The target is the ribonuclease P protein component from Bacteroidota, possibly a single domain of it: MINSQTLGRTERLKSRKLIEQVFREGKSITAFPLRLTYARSAVAMSPLQAGFTASSKNFKKATDRNRIKRLLREAYRKQKHQLQSLAPEPEGPIVLFIIYTDKELPTFTLVEEKMKQLIDKLLNQLTINP

The starting nanobody, numbered sequentially rather than by an antibody scheme: QVQLVETGGGLVQAGGSLRLSCAASGNISKFNELGWYRQAPGKQRELVAAIYRSGSTNYADSVQGRFTISRDNAKNAVYLQMNSLTPEDTAVYFCNAFYFSYSGGLVVEDYWGQGTQVTVSS

Predicted complex (target, then binder):
Amino acid sequence: MINSQTLGRTERLKSRKLIEQVFREGKSITAFPLRLTYARSAVAMSPLQAGFTASSKNFKKATDRNRIKRLLREAYRKQKHQLQSLAPEPEGPIVLFIIYTDKELPTFTLVEEKMKQLIDKLLNQLTINP
Amino acid sequence: QVQLVETGGGLVQAGGSLRLSCAASGNISKFNELGWYRQAPGKQRELVAAIYRSGSTNYADSVQGRFTISRDNAKNAVYLQMNSLTPEDTAVYFCNAFYFSYSGGLVVEDYWGQGTQVTVSS
Repeated sequence: MINSQTLGRTERLKSRKLIEQVFREGKSITAFPLRLTYARSAVAMSPLQAGFTASSKNFKKATDRNRIKRLLREAYRKQKHQLQSLAPEPEGPIVLFIIYTDKELPTFTLVEEKMKQLIDKLLNQLTINP
Repeated sequence: QVQLVETGGGLVQAGGSLRLSCAASGNISKFNELGWYRQAPGKQRELVAAIYRSGSTNYADSVQGRFTISRDNAKNAVYLQMNSLTPEDTAVYFCNAFYFSYSGGLVVEDYWGQGTQVTVSS
């Protein structure tokens, strides 16, 4: 049985305008060393979009930042289904950005554990204040 | 590069007040978000209060009405006034400064202080 937990093109946050909106208007949630910033956006093309990055201050090499981004994407992809049940609510599309903020390269085990904590906190926040 | 140093923590009786200060080694006016987080033993770090570049604020439900975040750009300082303290407020409190720029590529800076202990006795 193949697990079809995919992260399609419309689920990836790539629009400069939306990214800037998330960082300008968004609320932050932390599960150190991960940070999640999210906002509702009426102009988003799909109900749930996510972006991923590492702190440029902490990682000067593009290969390290790309490795971290891949770890974040993979962990999110495996766990995002919990958010998808809430995302197409009448309150509008959700856009979020997930950032790795520590100085040392993470393991996937650490990223996966902290991603679960972030998603749990986001679910709780969206339930209380949709 | 910015360093954040928290002061003002300590031991206080329930119902009392404390004022936390966060001194930054650089200009804080650039940051999109300045905030206070806390972590109790065995618990996850959680947001307490944030103040944004726009001047708007965000508070955790558990501190709404009791805590006030403020900033002084001239002194490069962020403050947390904590009133009506309860034992559940006992934690290490961390100052946080978050910077984002998308001009010419995505730049993210996320600075944390070392923390200051707040202990509220009953």

Every structure and outcome here is a computed prediction, and none has been tested by experiment.

Q: What happens if the binder's CDR3 takes two mutations, phenylalanine 98 to lysine and aspartate 110 to threonine?

A: The design scores far below the starting nanobody, which remains the incumbent. Phe98 lies against the target's Phe23, Arg35 and Ile99, and Asp110 forms a salt bridge with that same arginine. The variant cannot be placed reliably, but adding a positive charge beside Arg35 while removing a negative one is probably unfavorable.

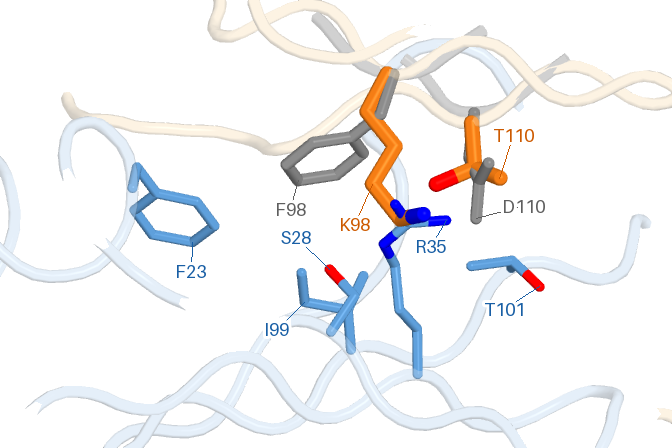
Phenylalanine 98 to lysine and aspartate 110 to threonine, overlaid on the earlier pose near target Phe23 and Arg35, with old side chains gray, new ones orange and target residues blue. Only one of the repeated predictions is pictured each time, with dashes for its possible hydrogen bonds; only those that persist from model to model count as bonds in the text.

Q: How about glutamate 33 to tyrosine in CDR1, tyrosine 52 to valine in CDR2, and aspartate 110 to leucine?

A: Predicted binding is greatly reduced. Tyr52 only grazes the target, but Glu33 and Asp110 both pair with target Arg35, and Glu33 also hydrogen-bonds to target Ser28. Losing both acids is a plausible cause, though there is no trustworthy pose to inspect.

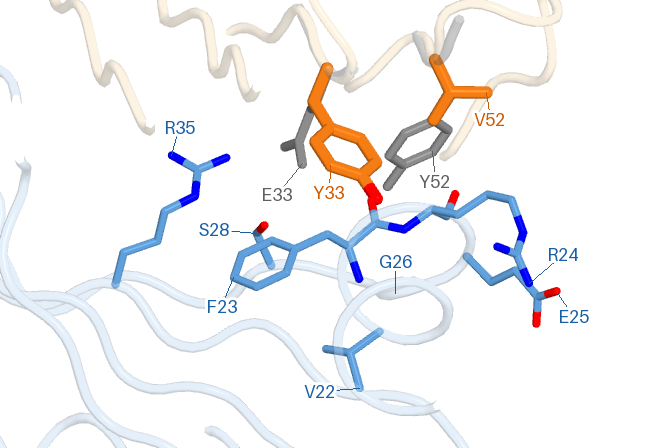
Glutamate 33 to tyrosine and tyrosine 52 to valine, overlaid on the earlier pose near target Gly26, Ser28 and Arg35.

Q: What follows from asparagine 96 to histidine, aspartate 110 to glycine and tyrosine 111 to glycine, all in CDR3?

A: This design ranks far lower. Target Arg35 loses its hydrogen bond from Asn96 and its salt bridge from Asp110, while target Lys57 loses the packing of Tyr111. The replacements make little contact, and the glycines may also loosen the loop.

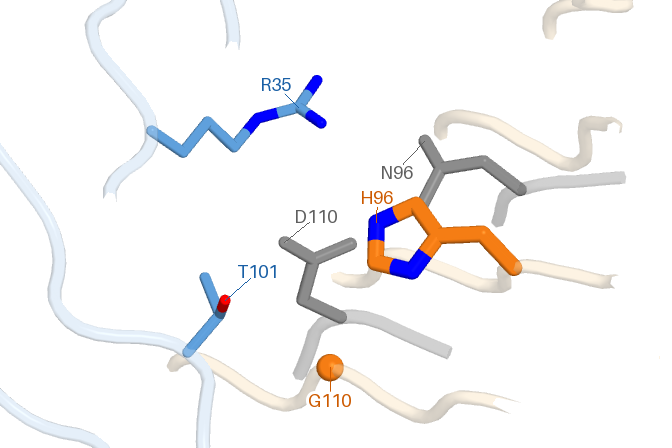
Aspartate 110 to glycine and asparagine 96 to histidine, beside target Arg35 and Thr101.

Q: What is the effect of tyrosine 52 to lysine, with leucine 106 to proline and valine 107 to leucine in CDR3?

A: Predicted binding is improved, and this design becomes the incumbent. Lys52 hydrogen-bonds to the backbone of target Gly26, which tyrosine only brushes. Pro106 keeps the contact with target Phe97 and trades Thr53 for Ile19, while the longer Leu107 settles against target Ser56. Any of the three could account for the gain.

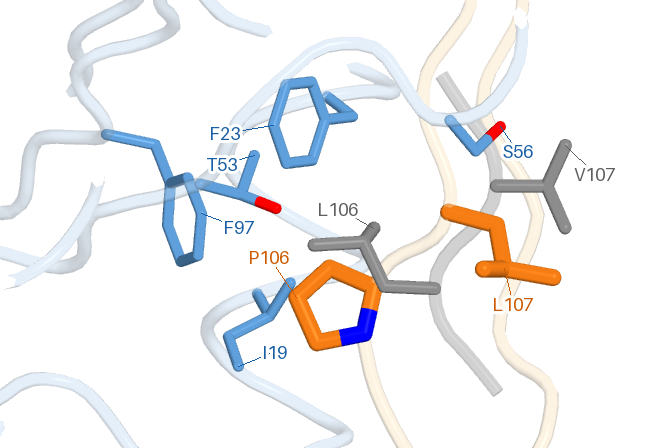
Leucine 106 to proline and valine 107 to leucine, with target Ile19, Ser56 and Phe97.

Q: How does the binder fare with serine 56 to threonine in CDR2 and phenylalanine 98 to leucine?

A: It scores above the incumbent, and both mutations are carried forward. Binder position 56 makes no lasting contact either way. Leu98 still meets target Phe23 and Arg35 but gives up Ile99. Nearby, binder Glu109 gains hydrogen bonds to target Ser55 and Ser56 as Val108 loses its own to Ser56, so the smaller leucine may let CDR3 settle differently.

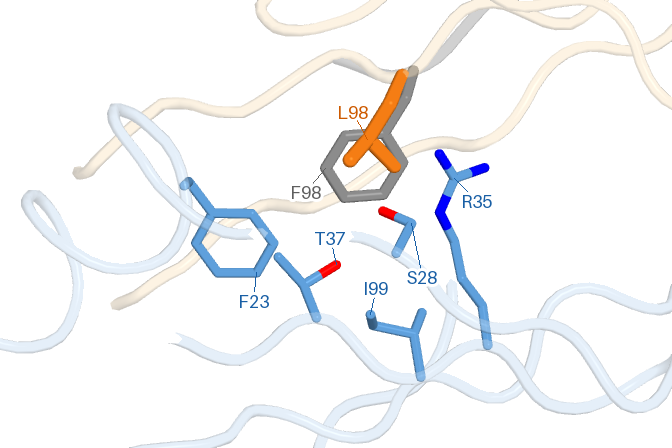
Phenylalanine 98 to leucine, among target Phe23, Arg35 and Ile99.

Q: What do lysine 52 to valine, phenylalanine 100 to methionine and leucine 107 to tyrosine do together?

A: The design is predicted to bind worse. Valine cannot supply the hydrogen bonds that Lys52 now makes to the target backbone at Phe23 and Gly26. In CDR3, Phe100 covers Ile19, Glu20 and Phe23 on a target helix, whereas methionine reaches only Phe23. Tyr107 rests on target Ser56, apparently without making up the difference.

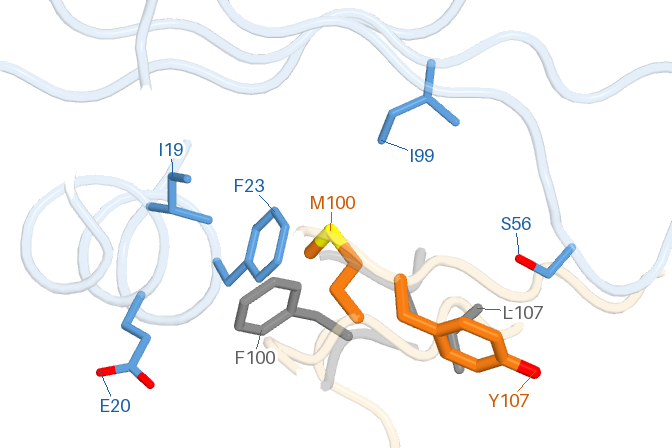
Phenylalanine 100 to methionine and leucine 107 to tyrosine, with target Ile19, Glu20, Phe23 and Ser56.

Q: And glutamate 33 to tyrosine, phenylalanine 100 to isoleucine and glutamate 109 to threonine?

A: The set is predicted to be strongly deleterious. Tyr33 merely skims target Ser28 and Arg35, where glutamate makes a hydrogen bond and a salt bridge. Ile100 holds only Phe23 of the target helix, suggesting that hydrophobicity alone cannot replace the ring. Thr109 stays in touch with target Ser56 and Lys57 but loses Ser55.

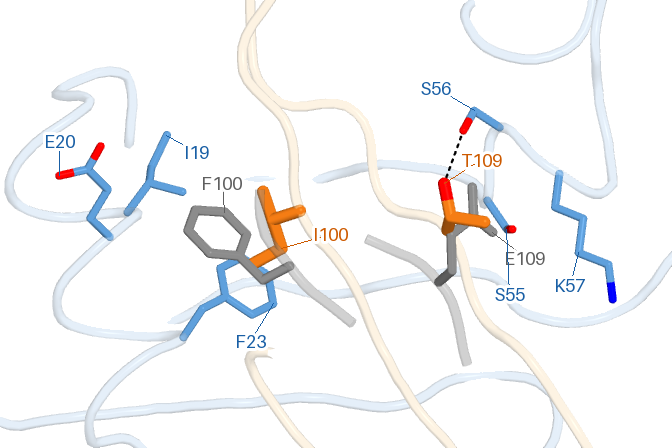
Glutamate 109 to threonine and phenylalanine 100 to isoleucine, near target Phe23, Ser55, Ser56 and Lys57.

Q: What comes of pairing phenylalanine 100 to alanine with tyrosine 102 to phenylalanine in CDR3?

A: The pair ranks far lower than the incumbent. Ala100 retains target Phe23 but cannot span Ile19 and Glu20. Phe102 keeps the tyrosine's contacts with target Arg16 and Ile19 and adds Glu20 and Phe23, so the missing ring at position 100 is the likelier cause.

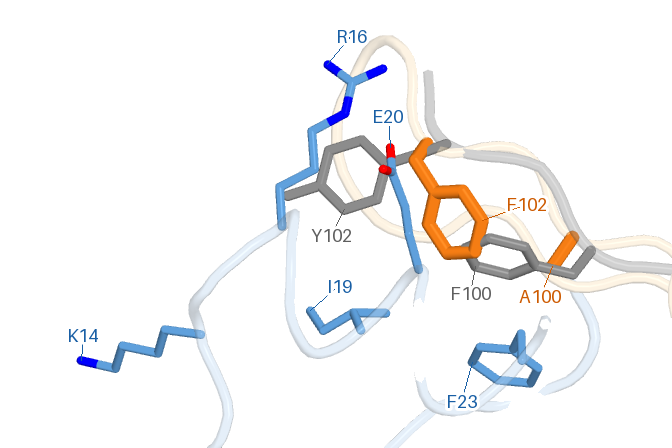
Tyrosine 102 to phenylalanine and phenylalanine 100 to alanine, against target Arg16, Ile19, Glu20 and Phe23.

Q: Where does a design with asparagine 96 to proline, tyrosine 102 to leucine and aspartate 110 to tyrosine land?

A: It scores far below the incumbent. Leu102 still lies along the target helix, but Pro96 drops the hydrogen bond to target Arg35, and Tyr110 leans on that arginine without balancing its charge. Binder Lys52 also comes close to Arg35, which may add repulsion.

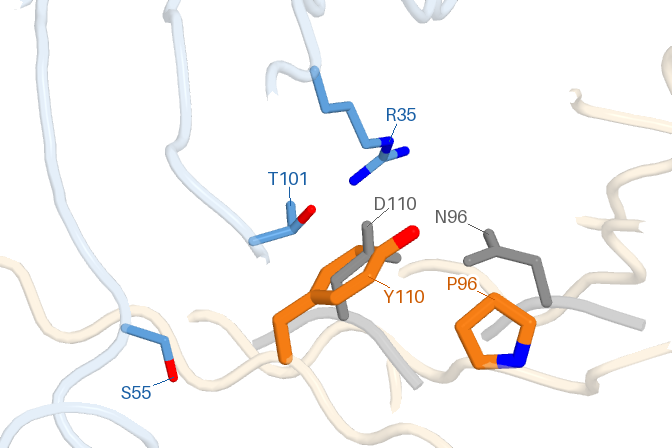
Aspartate 110 to tyrosine and asparagine 96 to proline, with target Arg35, Ser55 and Thr101.

Q: What if the mutations are phenylalanine 100 to leucine, tyrosine 102 to arginine and aspartate 110 to arginine?

A: Predicted binding is sharply reduced. No dependable pose emerges, leaving only the old contacts as a guide. Tyr102 sits by target Arg16 and Asp110 by target Arg35, so each new arginine would probably face a like charge.

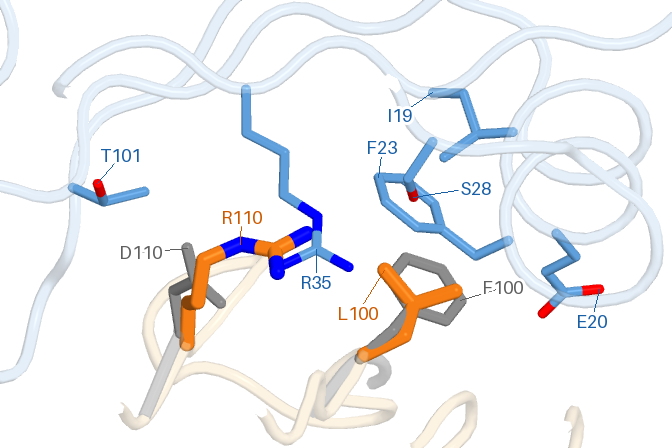
Aspartate 110 to arginine and phenylalanine 100 to leucine, overlaid on the earlier pose near target Phe23 and Arg35.

Q: How do tyrosine 102 to arginine, valine 108 to isoleucine and aspartate 110 to glutamate compare with the incumbent?

A: They rank far lower. Glu110 preserves the salt bridge to target Arg35, and Ile108 keeps target Phe23 and Thr53, though not Ile99. Arg102 leaves target Arg16 and Ile19 for Glu20, and binder Pro106 also loses Ile19. Uncovering that hydrophobic residue may matter, but the contacts do not fully explain so large a drop.

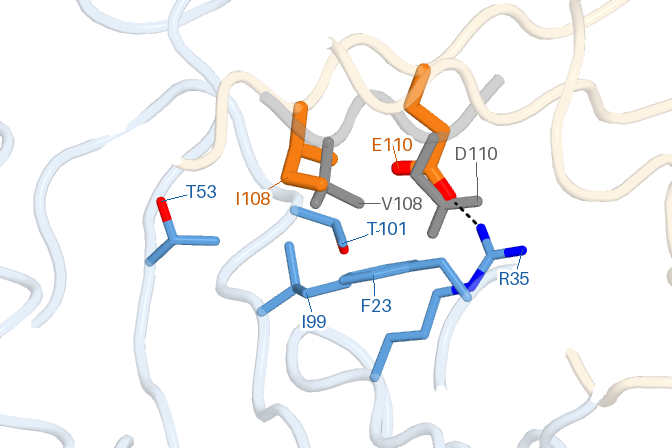
Valine 108 to isoleucine and aspartate 110 to glutamate, among target Phe23, Arg35, Thr53 and Ile99.

Q: What results from phenylalanine 100 to arginine, proline 106 to alanine and aspartate 110 to glutamine?

A: This design is predicted to bind much worse. Arg100 gains a salt bridge with target Glu20, but Ala106 lets go of target Ile19 and Phe97. Neutral Gln110 offers target Arg35 a hydrogen bond in place of a charge pair. The new bridge seems too little to offset these losses.

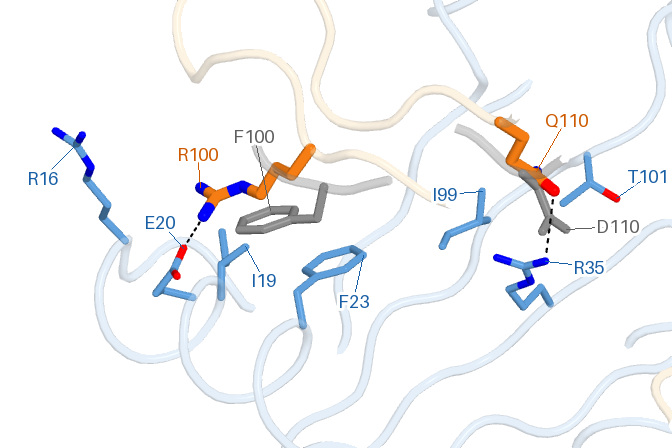
Aspartate 110 to glutamine and phenylalanine 100 to arginine, with target Glu20, Phe23 and Arg35.

Q: What about lysine 52 to threonine, leucine 98 to isoleucine and tyrosine 102 to aspartate?

A: Together they are predicted to be highly deleterious. Thr52 finds the backbone of target Arg24 instead of Phe23 and Gly26, and Ile98 keeps target Arg35 but loses Phe23. Asp102 gives up the packing on target Arg16 and Ile19 and sits near Glu20, where the negative charges probably repel.

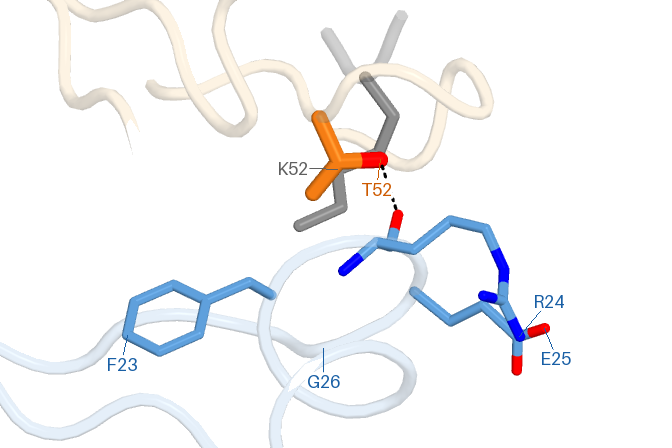
Lysine 52 to threonine, beside target Phe23, Arg24, Glu25 and Gly26.

Q: What happens when lysine 30 to serine in CDR1 joins two reversions, lysine 52 to tyrosine and leucine 98 to phenylalanine?

A: The design scores below the incumbent. Position 30 has no stable target contact before or after. Tyr52 forfeits the lysine's hydrogen bonds to the target backbone, and although Phe98 regains target Ile99, binder Glu109 loses contacts with target Ser55 and Ser56. This fits the earlier gains with Lys52 and Leu98 without isolating either.

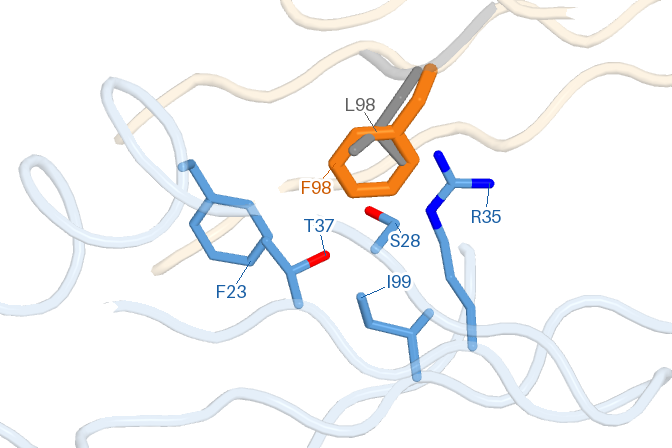
Leucine 98 to phenylalanine, among target Phe23, Arg35 and Ile99.

Q: How does the binder respond to glutamate 33 to proline, tyrosine 102 to serine and aspartate 110 to tyrosine?

A: Its predicted binding is greatly reduced. Pro33 and Tyr110 both touch target Arg35, but the salt bridges are gone, as is the hydrogen bond from binder Asn96. Ser102 does add a hydrogen bond to target Glu20. The likely lesson is that surrounding an arginine is no substitute for pairing its charge.

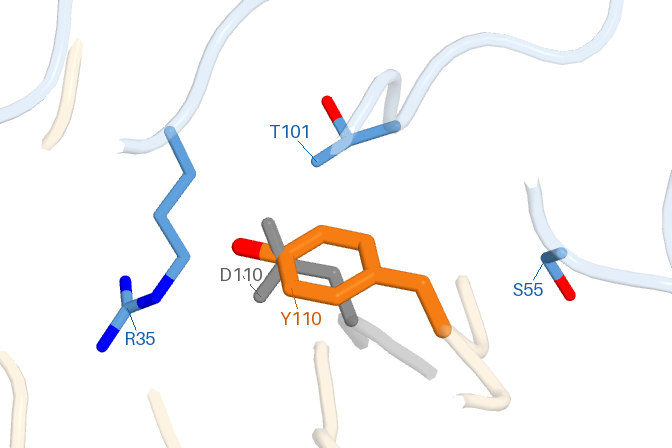
Aspartate 110 to tyrosine, with target Arg35, Ser55 and Thr101.

Q: What is the outcome of glutamate 33 to threonine, phenylalanine 100 to glycine and tyrosine 102 to asparagine?

A: The design ranks far lower. Thr33 no longer engages target Ser28 or Arg35, and Gly100 keeps only a faint contact with target Phe23. Asn102 still meets target Arg16 and Ile19, which points suspicion at the other two mutations.

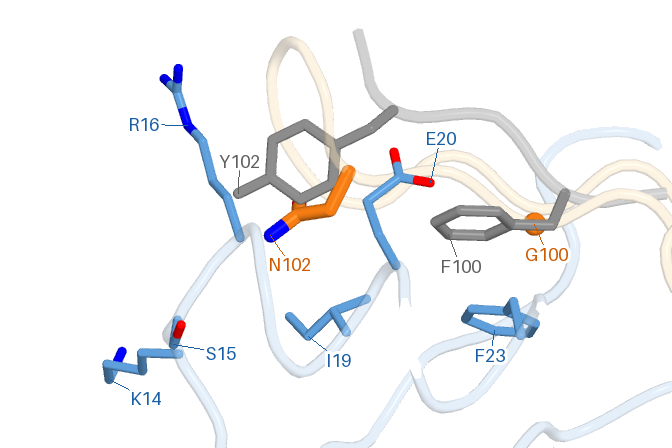
Tyrosine 102 to asparagine and phenylalanine 100 to glycine, near target Arg16, Ile19, Glu20 and Phe23.

Q: And leucine 98 to proline, valine 108 to glycine and aspartate 110 to glutamate?

A: This combination scores far below the incumbent, and its placement on the target is uncertain. Leu98 and Val108 both press on target Phe23, with Val108 also covering Thr53 and Ile99. Proline and glycine probably strip away that packing and disturb the CDR3 backbone, even though position 110 stays acidic.

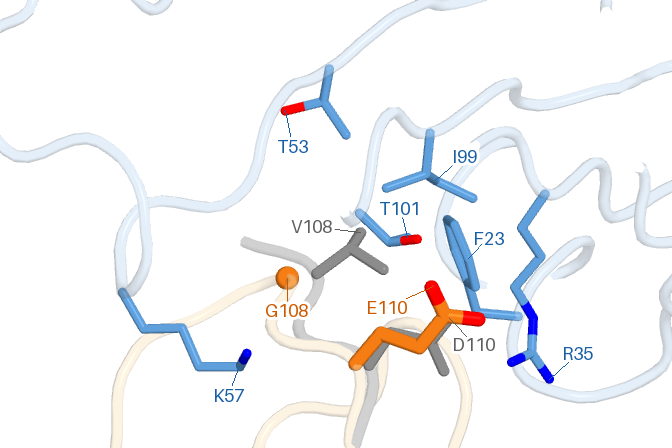
Aspartate 110 to glutamate and valine 108 to glycine, overlaid on the earlier pose near target Phe23, Arg35 and Thr53.

Q: What do phenylalanine 31 to methionine in CDR1, with arginine 53 to serine and serine 54 to glycine in CDR2, bring?

A: They are predicted to be beneficial, and the design becomes the incumbent. None of the old residues holds a target contact, nor does Met31. Ser53 brushes target Phe23 and Arg24, and Gly54 makes a backbone-to-backbone hydrogen bond with Arg24. Glycine's flexibility, or removing a positive charge near Arg24, may let CDR2 approach more closely. Binder Lys52 and Leu47 also gain contacts with target Ser28, while Glu109 loses its bonds to target Ser55 and Ser56.

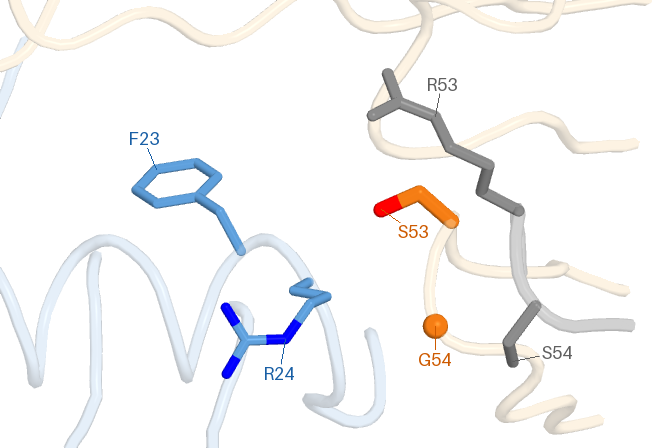
Arginine 53 to serine and serine 54 to glycine, beside target Phe23 and Arg24.

This incumbent is the best design overall, scoring far above the start with a confidently predicted interface. It carries Met31, Lys52, Ser53, Gly54, Thr56, Leu98, Pro106 and Leu107.

Its sequence: QVQLVETGGGLVQAGGSLRLSCAASGNISKMNELGWYRQAPGKQRELVAAIKSGGTTNYADSVQGRFTISRDNAKNAVYLQMNSLTPEDTAVYFCNALYFSYSGGPLVEDYWGQGTQVTVSS

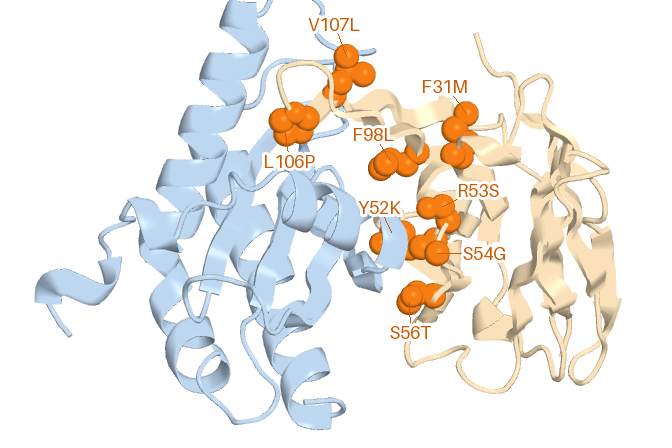
The whole final complex, with the target pale blue, the binder pale orange and side chains that differ from the start as orange spheres.

Because mutations always come in groups here, the preferences of individual positions are inferences. The predictions favor a binder that meets target Arg35 with acids at positions 33 and 110 and a hydrogen bond from Asn96. They also favor hydrophobic cover for the target's Ile19, Phe23 and Phe97: an aromatic ring at binder position 100, supported by Leu98, Pro106 and Val108, with Tyr102 against target Arg16. In CDR2, they favor a long hydrogen-bond donor, Lys52, and small residues at 53 and 54 to engage the target backbone around Arg24 and Gly26.

The predictions disfavor removing the acids around target Arg35, placing like charges next to target Arg16, Glu20 or Arg35, and replacing the binder's Phe100. Glycine and proline depend on location: they appear in higher-ranking designs at 54 and 106 respectively, but only in much lower-ranking ones when they displace side chains that hold target Arg35 or Phe23.